User: The target is flavodoxin from Flavonifractor plautii.

Target sequence: MHRCTTALYFSPTGGTRTYVRAVAAAMPHMGGEVDLTRPEERRKVHMFGADDVVVLGVPVYYGRVPEVPGLLDGLQGEETPAVLLAVYGNRLIDDALAELSDLCAARGFRPLAAGAFVAPHTFSAKVAMGRPNAGDLAAAAELGRRAAEKLSGPVRWRPSILPRPVRPTVRSASAAWPVSGLARRAADGWKAPPLPLQRLIWRRH

Starting minibinder: SLFFYMRFESPDEKIEIFFKKVDGVNTWLVRIYEKPNSEKIARELIRELRDAGYDIKVEKKGKYIDIYVPV

Predicted complex (target, then binder):
Amino acid sequence: MHRCTTALYFSPTGGTRTYVRAVAAAMPHMGGEVDLTRPEERRKVHMFGADDVVVLGVPVYYGRVPEVPGLLDGLQGEETPAVLLAVYGNRLIDDALAELSDLCAARGFRPLAAGAFVAPHTFSAKVAMGRPNAGDLAAAAELGRRAAEKLSGPVRWRPSILPRPVRPTVRSASAAWPVSGLARRAADGWKAPPLPLQRLIWRRH
Amino acid sequence: SLFFYMRFESPDEKIEIFFKKVDGVNTWLVRIYEKPNSEKIARELIRELRDAGYDIKVEKKGKYIDIYVPV
């Protein structure tokens, strides 16, 4: 048994795709890509098991996961580890990563690691800055290596399939999210950065 | 538990940002490496965090300053 890594991204300008690929390349057995920018891919069902791992990246629009019809609707996990990427230009990241984590958990993924990366208008006047640059890609690769280390351990052969638990419909998370106090809850292991830290991050755009 | 990692690096600054458990407590760790702007960045971040009411810990470790923000 071995893990296959699948790259999943919504990337209209390509910046998110570049970061997702850099993270996935540092992880076990690159198995494939799903380009969620394409509506037809969003309409398909993409199934992942517990022995898979996904790297899922989205740009941050107005501090949130993009409001795209059916963005994640076709993605189905079964306790599948996920590495989550938020790619942002000039917005606070706490809502987007927390939102992405909740959406993924509701769909059977298990958020393992997360990172935030800068792509401030990949084709803007700031193109002279060359983002993602070599340092940015090295940071993405480091996230991938650290995620792979969290996954590492003896691969055990299992002669039988474990029963899959029935998952309840996720209904309360959307009502409670993105309230700032809920961003500090430890229910899924994620808490948004303090606002001063968010401002420090933002100033580096 | 969820692990977060982020890095900014230029000639004037190198900053790593982690989210992880420290002594069982979810913590944001900001590591500010010795660079031309490091003192200004650290001072401003520490002041803003304290003004916002966070109980932070600051450790100087030779080549960098670690700022721990338990949440």

Model: All structures and effects on binding here are computed predictions, not measurements.

User: What does W28→M do on the binder's third strand?

Model: Predicted binding is weaker. W28 lies against target W190, A192, P193, P194 and L197 and hydrogen-bonds to the backbone of K191. Methionine offers neither the broad ring nor its NH donor, and the variant cannot be placed reliably.

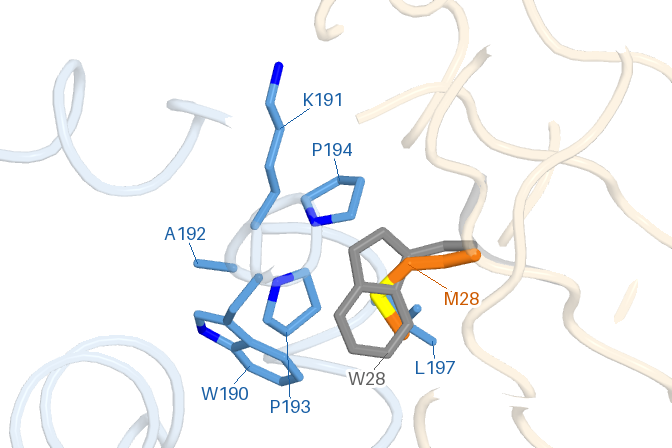
W28→M overlaid on the earlier pose near target W190 to P194, with the old side chain gray, the new one orange and target residues blue. Throughout, dashed lines are the polar contacts of just the one model drawn; only those that persist from model to model count as bonds in the text.

User: And W28→Y, which keeps an aromatic ring?

Model: This is also expected to hurt. The pose is uncertain, but tyrosine's smaller ring and differently placed donor may fit the target's proline-rich loop less well.

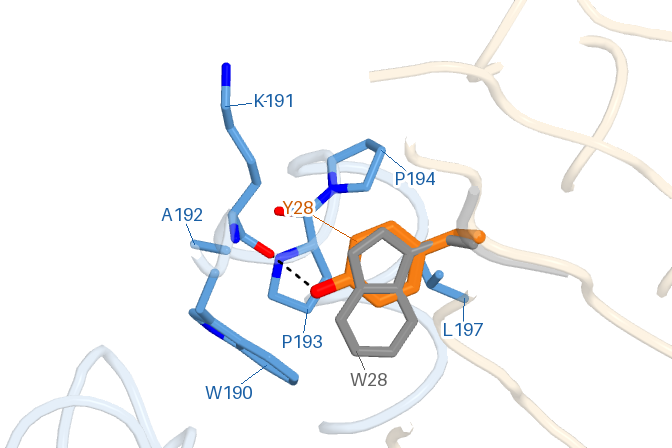
W28→Y beside target W190, K191 and P194.

User: What about L2→A/I41→L/L49→V?

Model: Together they are predicted to diminish binding. Binder L2 touches target P111 to A114 and W190, while in the helix L49 meets target P194 and P196 and I41 grazes L200 and R204. Shortening two side chains may cost nonpolar contact, but without a dependable pose none can be singled out.

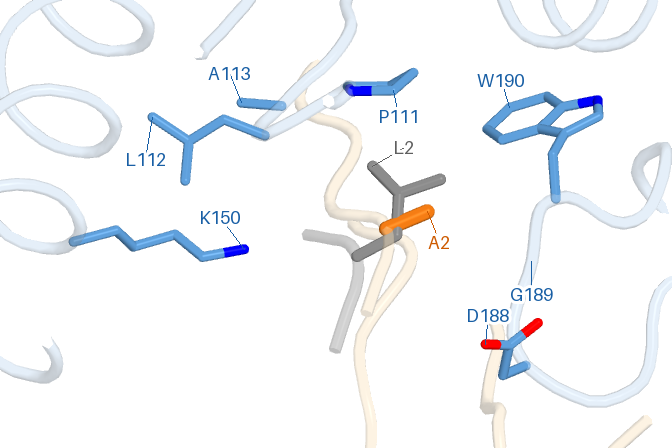
L2→A near target P111, A113 and W190.

User: How does E48→W/A52→L fare in the helix?

Model: Predicted binding is weaker, with no reliable placement. Binder E48 rests on target P196 and forms salt bridges with R199 and R203, while A52 just reaches P196. Losing the charge pairing or adding bulk could be responsible.

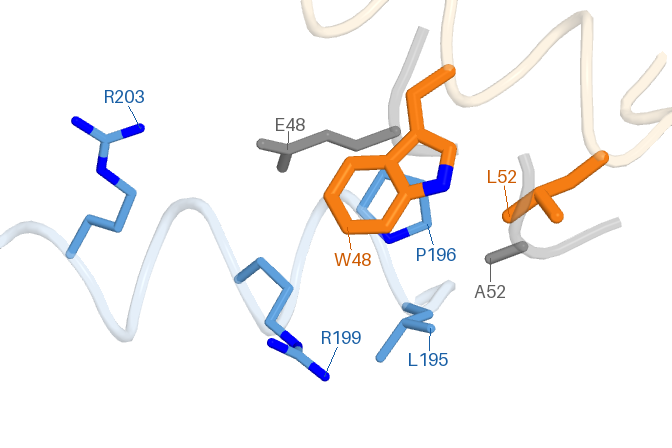
E48→W/A52→L near target P196, R199 and R203.

User: What happens with F19→Y on the second strand?

Model: Predicted binding is about the same, so the starting sequence remains the working design. Binder F19 leans on target W190. Tyrosine keeps the ring, though its own contacts are uncertain.

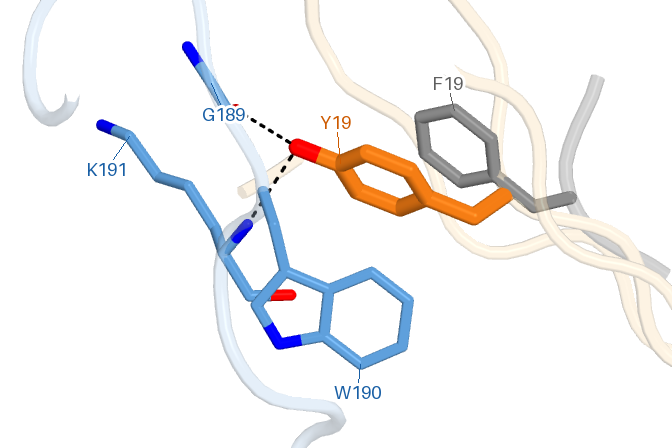
F19→Y beside target G189, W190 and K191.

User: And F4→Y/F8→E/V71→E?

Model: The set is expected to hurt. On the binder's first strand, F4 contacts target L97, A114 to A116 and W190, and F8 contacts I201 and R204. The binder's terminal V71 touches target K191. Added polarity may suit these largely nonpolar contacts poorly, but the pose is unresolved and the effects are inseparable.

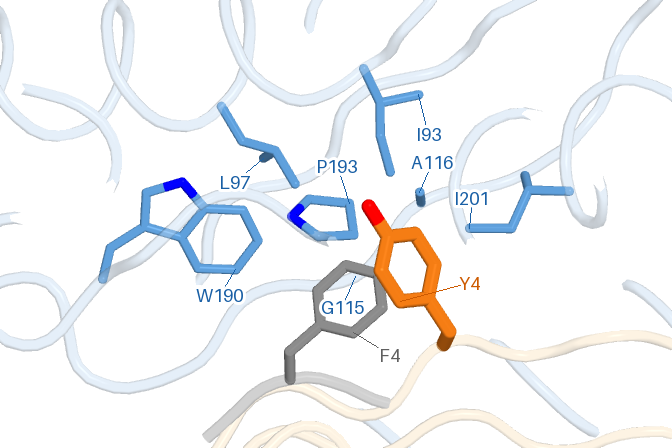
F4→Y overlaid on the earlier pose near target L97, A116 and W190.

User: What does F8→H do alone?

Model: It leaves predicted binding essentially unchanged and is not kept. Histidine stays against target R204 but loses I201, suggesting that this contact is dispensable.

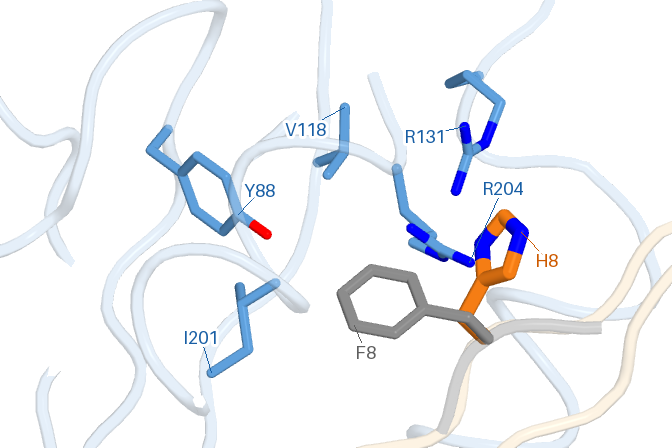
F8→H near target I201 and R204.

User: How about W28→L?

Model: Leucine is predicted to diminish binding and gives no trustworthy pose. With methionine and tyrosine also falling short, the target loop seems to favor tryptophan's particular combination of a wide face and a hydrogen bond donor.

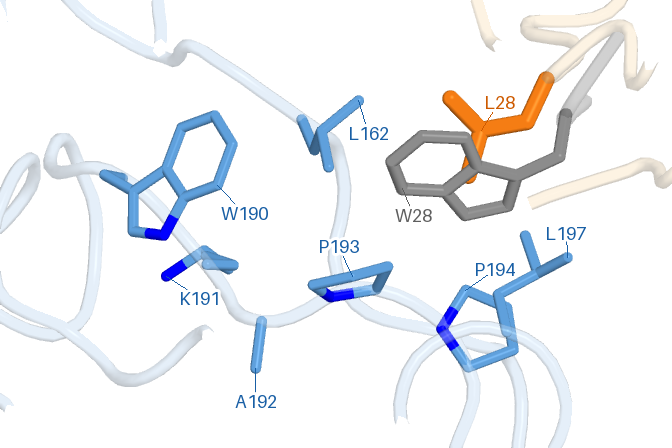
W28→L beside target W190, P193, P194 and L197.

User: What does the next round, I41→W, show?

Model: Predicted binding is weaker. Binder I41 only skims target L200 and R204, and the variant's placement is uncertain, so the contacts do not explain the decline.

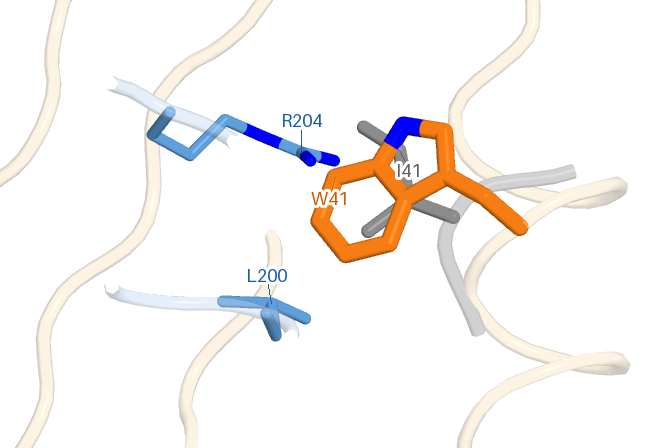
I41→W near target L200 and R204.

User: And F4→H/F19→I/V71→A?

Model: These are expected to hurt. They replace two binder phenylalanines that touch target W190 and shorten the side chain against target K191. Reduced nonpolar coverage is a plausible cause, but no firm pose emerges and no substitution is isolated.

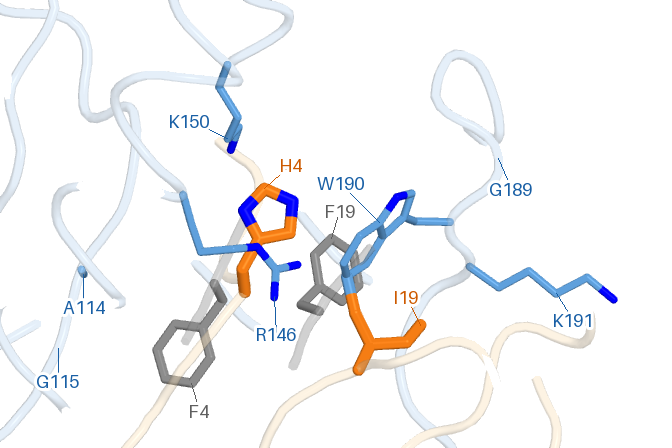
F4→H/F19→I near target A114, G115 and W190.

User: What about Y5→F on the first strand?

Model: Predicted binding is stronger, and this becomes the working design. Phenylalanine keeps the backbone hydrogen bond to target A114 and the contacts with A139 and E142, and adds L143. Removing the hydroxyl probably lets the ring settle against a nonpolar part of that target helix.

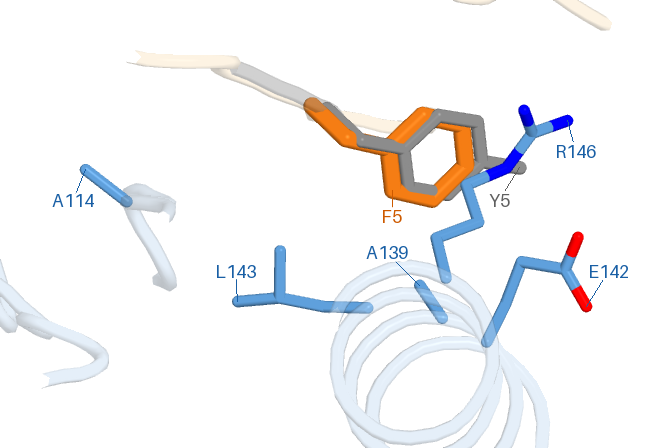
Y5→F beside target A139, E142 and L143.

User: What does E44→K do in the binder's helix?

Model: It is predicted to diminish binding. Binder E44 makes only glancing contact with target R203. Lysine puts a positive charge close to that arginine, so repulsion is the likely cause.

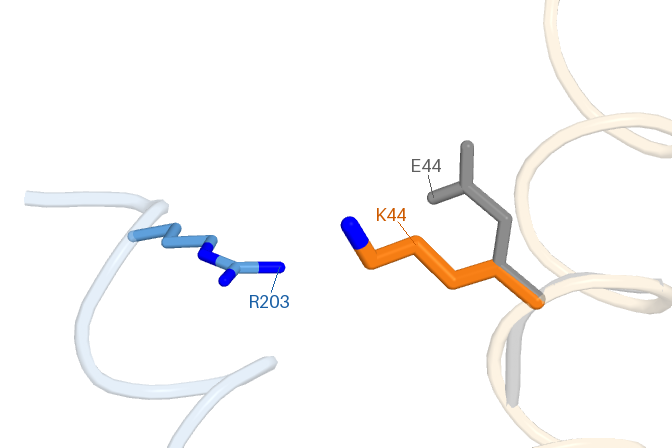
E44→K near target R203, with the old binder overlaid on the new pose.

User: And E13→K/I17→K on the second strand?

Model: Predicted binding is far weaker, and the complex cannot be modelled with confidence. Binder E13 forms a salt bridge with target R204, and I17 sits against target L197 and I201. One lysine reverses a paired charge and the other brings charge to a hydrophobic patch, so either or both could be costly.

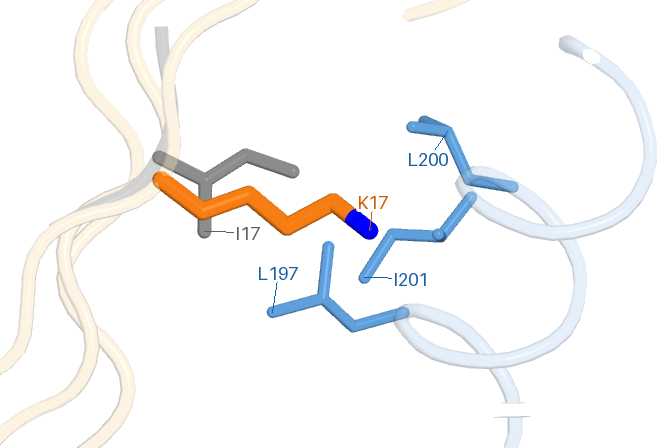
I17→K overlaid on the earlier pose near target L197, L200 and I201.

User: How does S1→Q/V25→I fare?

Model: The pair is expected to hurt. Binder S1 has a backbone hydrogen bond with target K150, and V25, on the third strand, has no consistent target contact. The new pose is uncertain, and the old contacts offer no clear explanation.

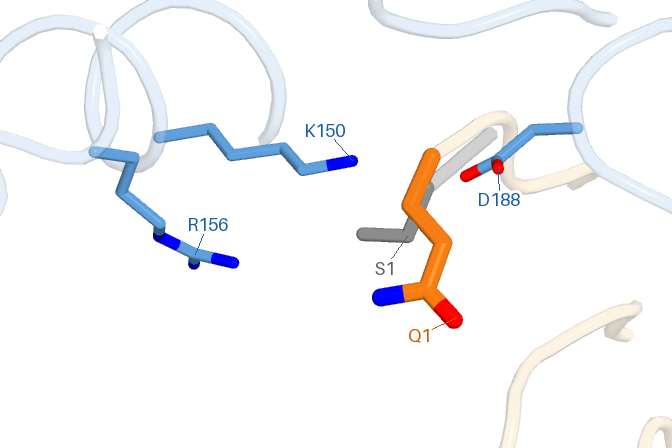
S1→Q overlaid on the earlier pose near target K150, R156 and D188.

User: What about L2→F/Y54→K, both in binder loops?

Model: They are predicted to boost binding and join the working design. F2 keeps leucine's contacts with target P111, A113, A114 and W190, though not L112. K54 only brushes target P194, where tyrosine made fuller contact, and binder R7 now meets target A139. An aromatic ring may suit the surface by W190, but neither substitution is tested alone.

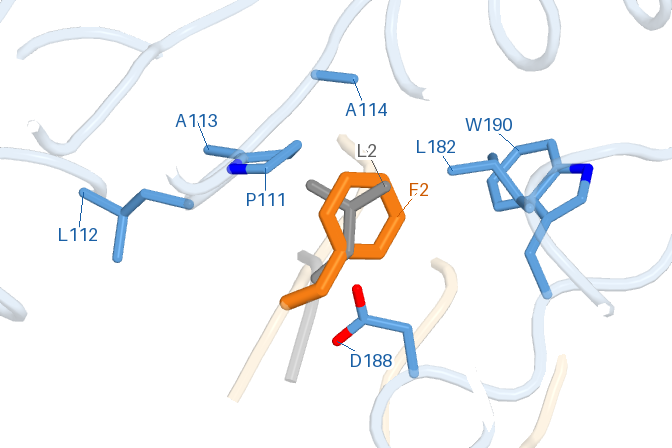
L2→F beside target P111, A113, A114 and W190.

User: And L45→F/L49→T/V69→I?

Model: Predicted binding is stronger, so all three are carried forward. In the binder's helix, F45 adds target L197 to leucine's contacts with P196 and L200, while T49 keeps P196 but loses P194. On the fifth strand, I69 rests against target P194, which valine scarcely reached. The group may cover this hydrophobic stretch better, though individual contributions are unknown.

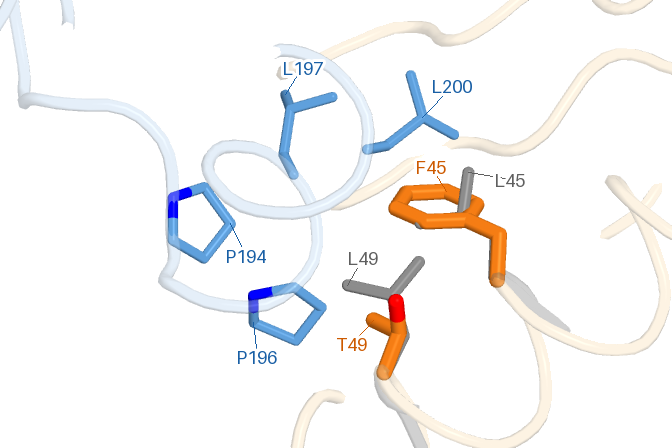
L45→F/L49→T near target P194, P196, L197 and L200.

User: What does F45→Y do from there?

Model: It is expected to help and enters the working design. Tyrosine touches the same target residues, P196, L197 and L200. Elsewhere, binder R7 gains a hydrogen bond to the backbone of target A138 and loses contact with E142. The local contacts do not reveal why the hydroxyl is favored.

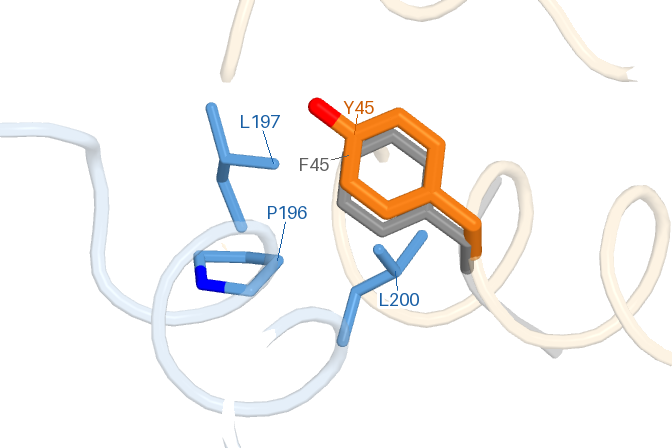
F45→Y beside target P196, L197 and L200.

User: And Y45→R?

Model: Arginine is predicted to diminish binding sharply, leaving no credible pose. Leucine, phenylalanine and tyrosine all offer a nonpolar surface to target P196, L197 and L200. Arginine probably covers them poorly while bringing positive charge near target R199.

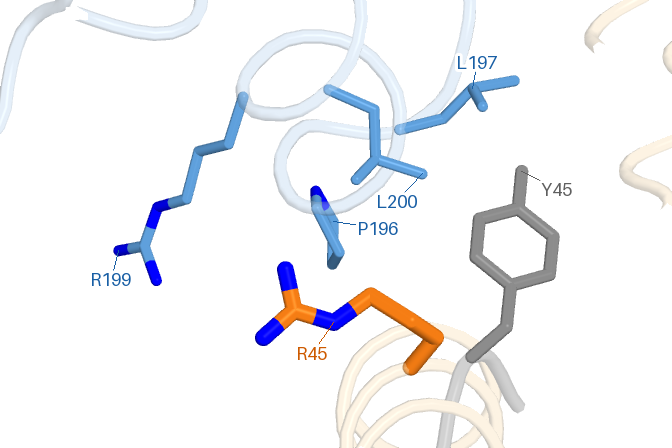
Y45→R near target P196, L197, R199 and L200.

User: Which design is best overall?

Model: The one carrying L2→F/Y5→F/L45→Y/L49→T/Y54→K/V69→I. Its predicted binding is far stronger than the starting design's, and its interface is modelled with confidence.

Final sequence: SFFFFMRFESPDEKIEIFFKKVDGVNTWLVRIYEKPNSEKIAREYIRETRDAGKDIKVEKKGKYIDIYIPV

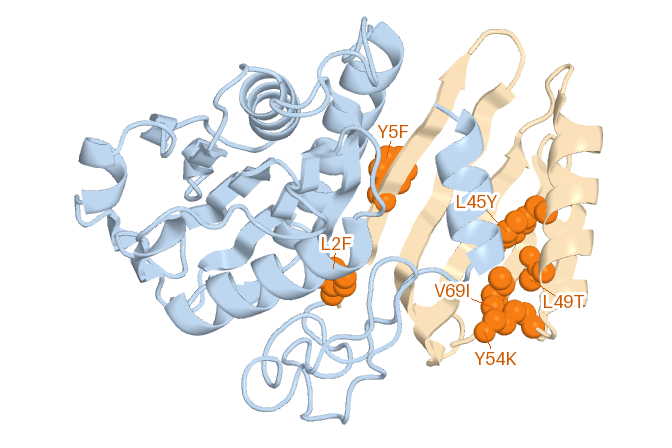
The final complex, with the target pale blue, the binder pale orange and side chains that differ from the start as orange spheres.

User: What does this target want from a binder?

Model: The predictions favor a strand that pairs with the target backbone at L112 and A114, through binder F3 and F5, and is lined with hydrophobic side chains. Phenylalanine is preferred to tyrosine at binder position 5, against target A139 and L143. Binder F2, F4 and F19 gather around target W190, although their separate contributions are less certain.

Along the target's proline-rich loop and the following helix, the predictions favor tryptophan at binder position 28 and tyrosine at 45, with nonpolar I17 against target L197 and I201. Acidic side chains at binder positions 13, 44 and 48 complement target R199, R203 and R204. Binder position 8 tolerates histidine, and 19 appears to tolerate tyrosine.

The predictions argue against smaller replacements for binder W28, tryptophan at binder position 41, and positive charge facing the target's arginines or its hydrophobic patch around L197.